# A minibinder interface, residue by residue

The target is the NADH:ubiquinone oxidoreductase intermediate-associated protein 30 domain-containing protein from Ignavibacteriota.

Target sequence: MILFFSVFYVMVLNLWSQTDDKLLLNAAVMQSSDAWRIVNDGVMGGLSNSAFELNKAENIVFSGTISLKNNGGFVSLRSPIKNYNLKNYSGFVISIKGDGEKCSISMKETSYFTGLFYTSSFRTEKNKWLTIKIPFENFSLYSYGNEKDSNPNIPLDNIKEISFLLGDKQEGSFKVEIEYIKLY

Starting binder: SSDENLIDIDLDQPADQFKLDLADALLQGLADAGVPGPTVRPEEVILDEEENRLRIRGKVRKGDTERPARFILRLDPDIDEPGTFDIEFLD

Computed backbone of the complex, before any changes:
């Protein structure tokens, strides 16, 4: 009877710890040594600006102004550069509220420039919280700014950087609120 | 030596992640060459498929000074140090 009870307890504990979502970004991450960094088109002489704040709900408020001048028109958040092993997951899940902006999630397999990245785009809806799942099979490979493969074999055990980007020839004020970005 | 291996990359394309990645690489190389803190505005980007190189013409701005420049970016990960490049100011 005691042995039977111990085996059942172990089985139940294993069930509860089988799969956990992996947190990539939220308000706590932005206050930590793992904070994502803002990179806007200013690095190439563009005039867009952005900043982030934390609101009372402990969400990230990412806001500013997008300018198309000087071949710009985009703002981004980039993860720390490290080895991301995504092999045991199915994709990204994002809790976000915006104004109908086109956004993208991107992955790179190197810390140096190769002209290659994997990306998938989605839209926010005006003033509405969405929970958006982006499976890895929805990502396309881009090479030197052009789509090369709409169904690539992604090296999920060898990703070095993950990015969130706003841009699509949109100009003017923007505001998005992000609760989290996670793996599922 | 055929121009058919030279591909003009349209900088107006919607893939903004490419433009950010290129600019970051150019800024790092300028800092390594002793020109830290400028902005780089690419104006023409040509992929040389035969030589596995990216040829960039653009402008390097620091404060009120703007200088035309040419960059050659090496793309082979198995040669020397991948992502290295040469800079030539044209003024």
């Amino acid at each position: 009877m005691i042995l039977f009870f111990s085996v059942f307890y172990v089985m139940v504990l294993n069930l509860w710890s089988q799969t956990d979502d992996k947190l990539l970004l939220n308000a706590a991450v932005m206050q930590s040594s793992d904070a994502w960094r803002i990179v806007n088109d200013g690095v190439m002489g563009g005039l867009s600006n952005s900043a982030f704040e934390l609101n009372k709900a402990e969400n990230i408020v990412f806001s500013g102004t997008i300018s198309l001048k000087n071949n710009g028109g985009f703002v981004s958040l980039r993860s720390p550069i490290k080895n991301y092993n995504l092999k045991n997951y199915s994709g990204f899940v994002i809790s976000i509220k915006g104004d109908g902006e086109k956004c993208s999630i991107s992955m790179k397999e190197t810390s140096y420039f190769t002209g290659l990245f994997y990306t998938s785009s989605f839209r926010t809806e005006k003033n509405k919280w969405l929970t958006i799942k982006i499976p890895f099979e929805n990502f396309s490979l881009y090479s030197y700014g052009n789509e090369k493969d709409s169904n690539p074999n992604i090296p999920l055990d060898n990703i070095k950087e993950i990015s969130f980007l706003l841009g699509d020839k949109q100009e003017g004020s923007f505001k998005v609120e992000i609760e989290y970005i996670k793996l599922y | 030596s055929s121009d058919e291996n030279l591909i003009d990359i349209d900088l107006d394309q919607p893939a903004d992640q490419f433009k950010l990645d290129l600019a970051d690489a150019l800024l790092q190389g300028l800092a390594d060459a002793g020109v830290p803190g400028p902005t780089v505005r690419p104006e023409e980007v040509i992929l040389d498929e035969e030589e596995n190189r990216l040829r960039i013409r653009g402008k390097v701005r620091k404060g009120d000074t703007e200088r035309p420049a040419r960059f050659i970016l090496r793309l082979d990960p198995d040669i020397d140090e991948p992502g290295t490049f040469d800079i030539e100011f044209l003024d």

All structures and binding changes here are computational predictions, not measurements.

## The surface around target F113

Step 1 makes the replacement F18V in the starting design, our first lead. F18, on the binder's helix, rests against target F113, G115, Y144 and G145. Our model estimates that F18V diminishes binding. The variant cannot be placed reliably, but valine is probably too small to fill the ring's space.

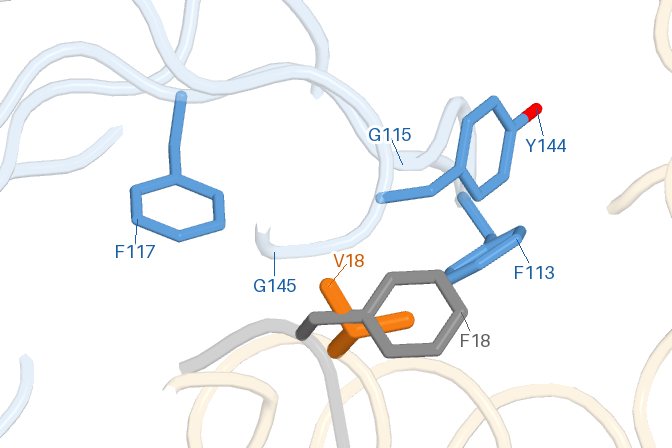
F18V beside target F113, Y144 and G145, with the old side chain gray, the new one orange and target residues blue. Throughout, dashed lines are the polar contacts of just the one model drawn; some don't hold up in repeat predictions, and the text doesn't count them.

Step 2 tries L22R, changing a helix leucine that touches target F113. Versus the current lead, L22R is predicted to bind far worse. No dependable pose emerges, though burying a charge against an aromatic patch is a likely cost.

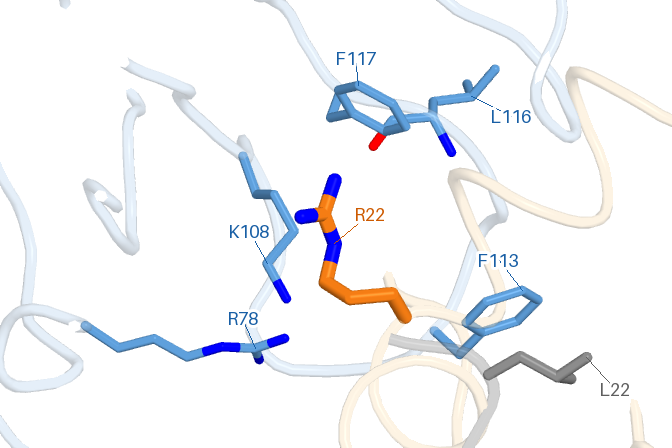
L22R laid onto the earlier design's pose, near target R78, K108 and F113.

Step 3 pairs D16W with P82L. Helix residue D16 meets target F74, and loop residue P82 meets target Y112. The thing to know about this pair is that it leaves the predicted interaction about where it was. W16 spreads over target F74 and L165 through D168, and binder Q13 reaches target K169, while L82 only grazes target Y112. Gains and losses may cancel, or neither may matter much.

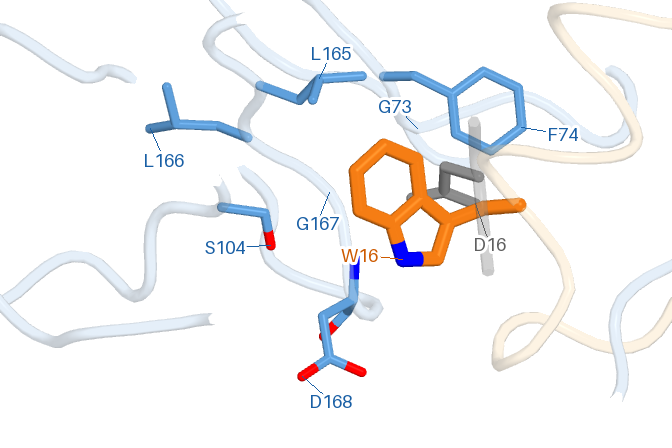
D16W with target F74 and L165 through D168.

Step 4 combines L73M, on a strand touching target F113, with G83P, at a loop glycine that just brushes target Y112. The predicted outcome is a large gain in binding, and both replacements enter the current lead. M73 stays on target F113, and P83 now sits against target Y112. Proline may stiffen the loop while flexible methionine fits around the ring, but their contributions cannot be separated.

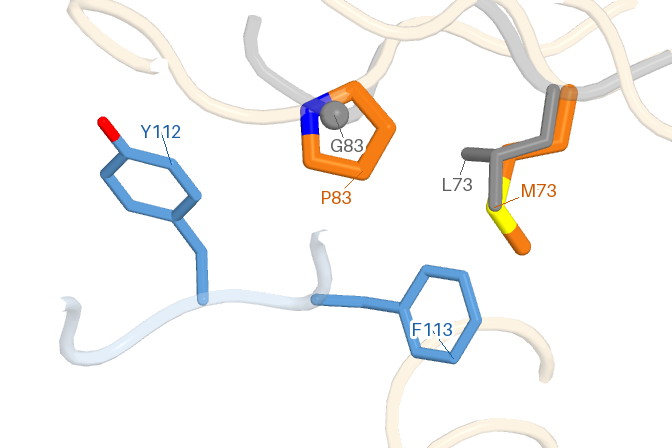
L73M and G83P with target Y112 and F113.

Step 5 makes D16I and F18T. D16 contacts target F74, while F18 lies among target F113, Y144 and G145. As far as predicted binding goes, the pair is strongly detrimental. I16 shifts to target L165, L166 and G167. T18 keeps target Y144 and hydrogen-bonds to the G145 backbone, but loses F113. Together with step 1, this suggests that position 18 needs its large ring, although I16 may share the blame.

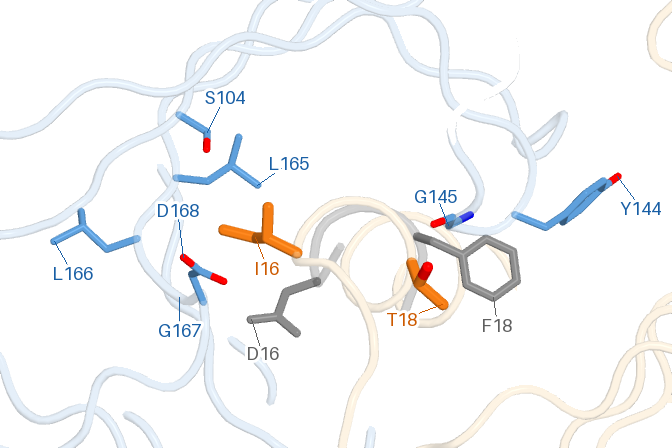
D16I and F18T with target Y144, G145 and L165 through D168.

Step 6 tries I79K. This loop isoleucine touches target T110 and T114, and its backbone hydrogen-bonds to target Y112. In the model, I79K appears neutral, so the current lead stands. K79 makes no lasting target contact, which suggests that the isoleucine's packing adds little.

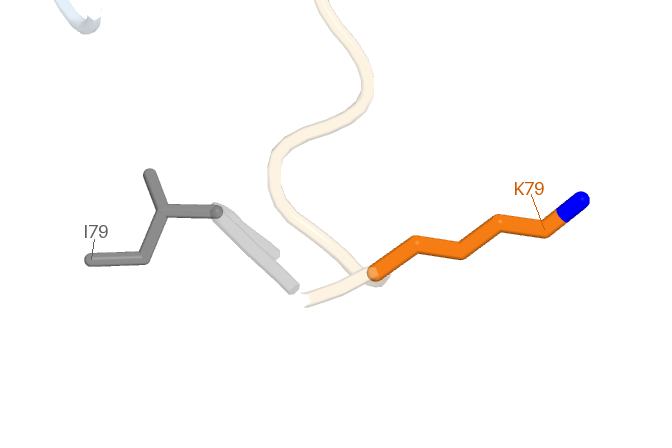
I79K with the old binder laid onto the new pose and no target residue near enough to draw.

Step 7 joins L22D to L47V. L22 leans on target F113, and strand residue L47 on target Y144. Our model estimates that the pair greatly diminishes binding. There is no trustworthy pose to inspect. As in step 2, a charge at position 22 probably suits this nonpolar site poorly, and shortening L47 may add to the cost.

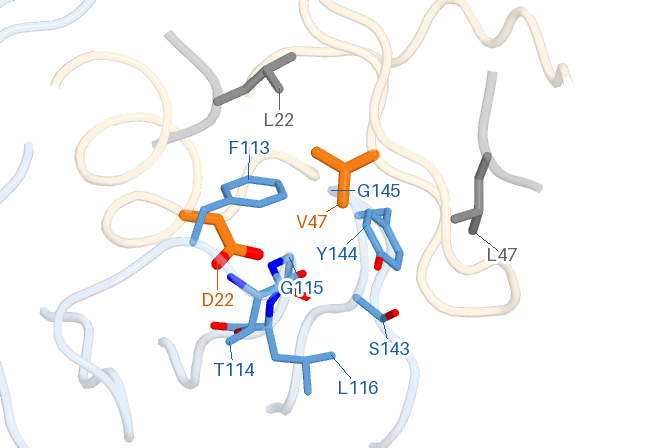
L22D and L47V laid onto the earlier design's pose, near target F113 and Y144.

## The helix along target V39, V43 and R78

Step 8 makes D24L at a helix aspartate that forms a salt bridge with target R78. Versus the current lead, D24L is predicted to bind far better, and it is carried forward. L24 nestles against target V39 and V43, and binder D12 gains a hydrogen bond to target N71. Covering the valines seems worth more than the salt bridge, perhaps because binder D21 still pairs with target R78.

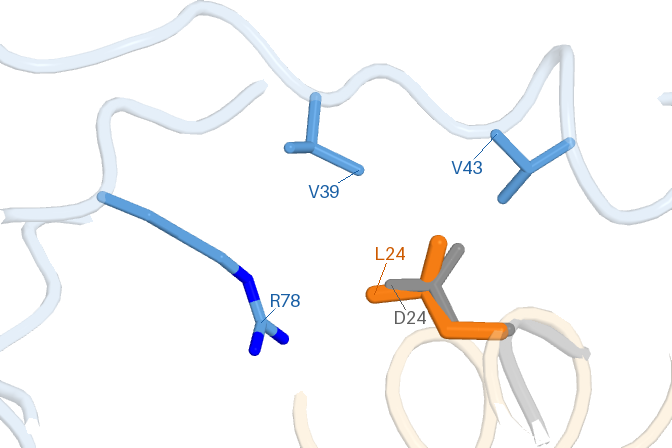
D24L with target V39, V43 and R78.

Step 9 combines L20W and L54Y. Helix residue L20 touches target V39, F74 and R78, and strand residue L54 touches target F113 and Y144. The thing to know about this pair is that it weakens the modelled interaction. W20 keeps target F74 but trades V39 and R78 for D41, M44 and G72, while Y54 loses target Y144. Contacts shift elsewhere too, suggesting that the larger rings disturb how the binder sits.

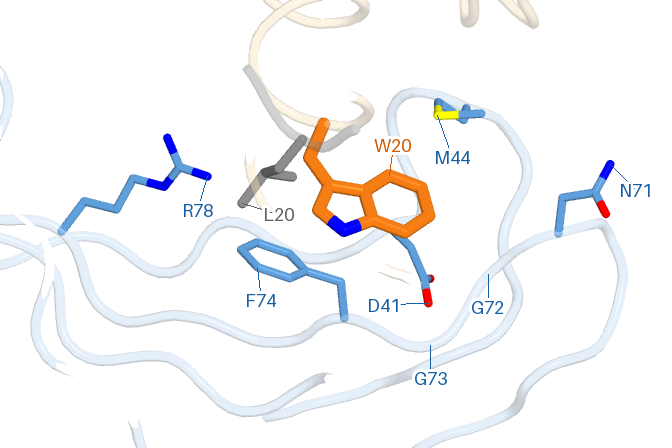
L20W with target D41, M44, G72, F74 and R78.

## The strand by target M44 and the middle of the helix

Step 10 tries R41S at a strand arginine lying against target N70. The predicted outcome is a loss of binding. S41 hydrogen-bonds to the backbone of target M44, while binder D12 loses its hydrogen bonds to target N71 and K169. A small polar side chain may not make up for the packing of a long one.

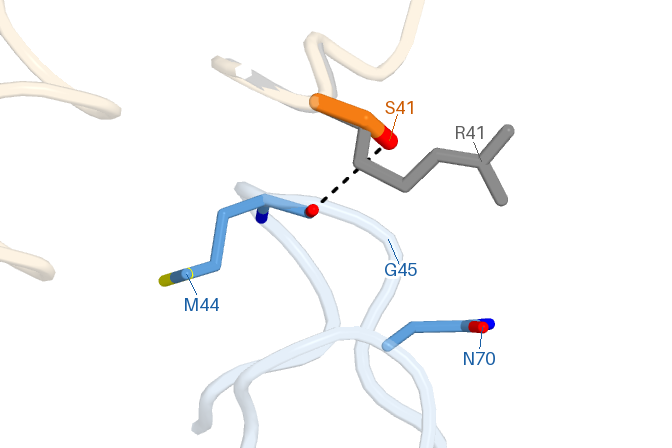
R41S with target M44, G45 and N70.

Step 11 makes D21Q. In the helix, D21 forms salt bridges with target R78 and K108 and touches target F113. As far as computed binding goes, D21Q is highly detrimental. Q21 retains only target F113, and binder D12, A15 and K19 also lose contacts. Neutral glutamine cannot supply the charge pairing, which probably helps seat the helix in this design.

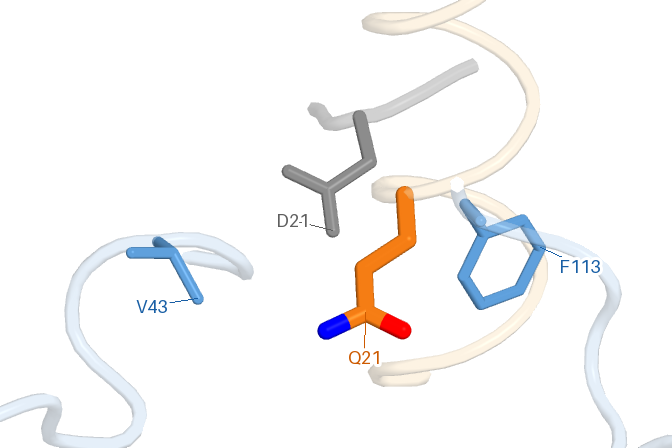
D21Q near target V43 and F113, with the old binder laid onto the new pose.

Step 12 pairs R41N with L54F. R41 meets target N70, and L54 meets target F113 and Y144. In the model, the pair appears to compromise binding. N41 only skims target M44, N70 and N71. F54 keeps both aromatic partners, but binder D12 loses its hydrogen bonds and Q17 leaves target S106. A short polar residue at 41 may again be the problem, though F54 is not tested alone.

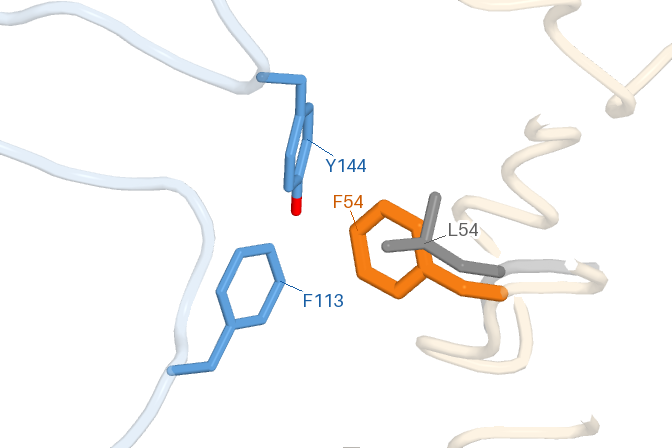
L54F with target F113 and Y144.

Step 13 makes L20Q and L24D, the latter undoing step 8. L20 covers target V39, F74 and R78, and L24 covers target V39 and V43. Our model estimates that the pair diminishes binding. Q20 holds on to target V39 and F74, but D24 hardly reaches V43 and does not recover its salt bridge. Polar groups probably make poorer partners for these valines.

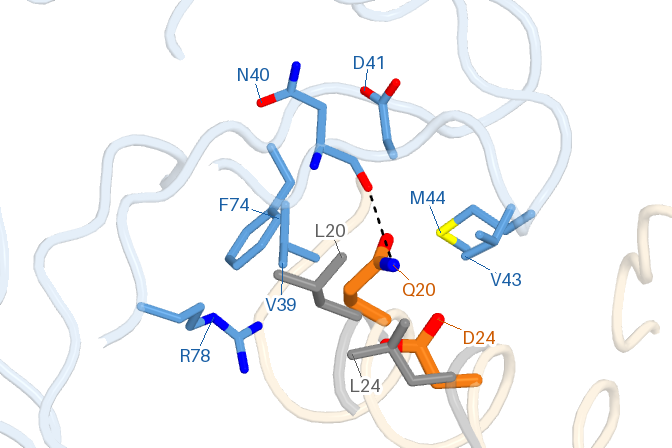
L20Q and L24D with target V39, V43, F74 and R78.

Step 14 combines P14V, at a loop proline touching target G145, with R41M, at the arginine on target N70. Versus the current lead, the pair is predicted to bind better, and both replacements are kept. V14 stays on target G145, while M41 settles onto target M44 and G45. Binder I9 reaches target Y144, and binder T39 and D80 gain hydrogen bonds to target G42 and Y112, respectively.

A long nonpolar side chain plausibly suits position 41 better than serine or asparagine, but V14 may contribute. The bond from binder D12 to target N71 disappears here too, so its loss alone is a poor explanation for the earlier setbacks.

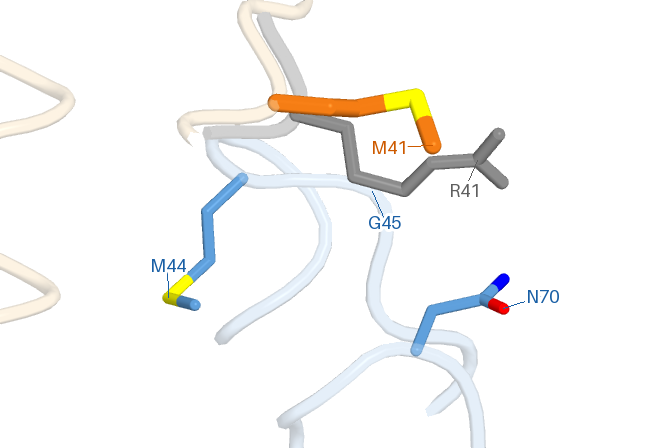
R41M with target M44, G45 and N70.

Step 15 revisits D21Q, now with D80Y. D21 still bridges to target R78 and K108, and the backbone of loop residue D80 hydrogen-bonds to target Y112. The thing to know about this pair is that it leaves predicted binding essentially unchanged, so it is not adopted. Y80 preserves the backbone bond. Q21 loses the salt bridges but stays against target K108 and F113, and binder Q17 gains hydrogen bonds to target R78 and S106. These may compensate for the missing charge, although the contacts do not settle why step 11 differs so much.

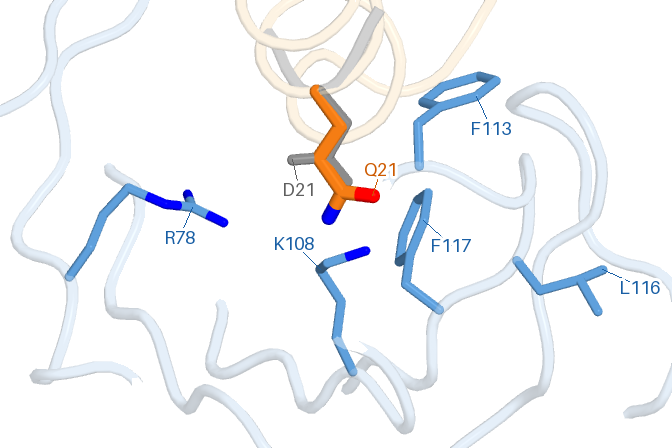
D21Q with target R78, K108 and F113.

## The interface as a whole

The best design comes from step 14. It carries P14V, D24L, R41M, L73M and G83P, and is predicted to bind far better than the start, with a confidently modelled interface.

Final binder: SSDENLIDIDLDQVADQFKLDLALALLQGLADAGVPGPTVMPEEVILDEEENRLRIRGKVRKGDTERPARFIMRLDPDIDEPPTFDIEFLD

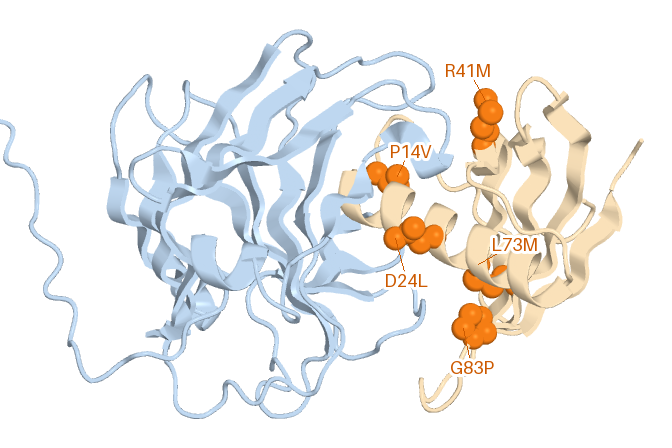
The final complex, with the target pale blue, the binder pale orange and side chains that differ from the start as orange spheres.

The predictions favor a nonpolar cradle for target F113 and Y144, built from an aromatic ring at binder position 18 and leucines at 22, 47 and 54. They also favor M73 on target F113 together with P83 on target Y112. Along the binder's helix, leucines at 20 and especially 24 suit the surface around target V39 and V43. Methionine at 41, tested only alongside V14, suits target M44 and G45. Aspartate at 21 is the safer partner for target R78 and K108, although glutamine is tolerated in one setting.

In the binder, the predictions argue against shrinking 18, charging 22, making 20 and 24 polar, or placing a short polar residue at 41. Larger rings at 20 and 54, tried only in combinations, bring no predicted benefit.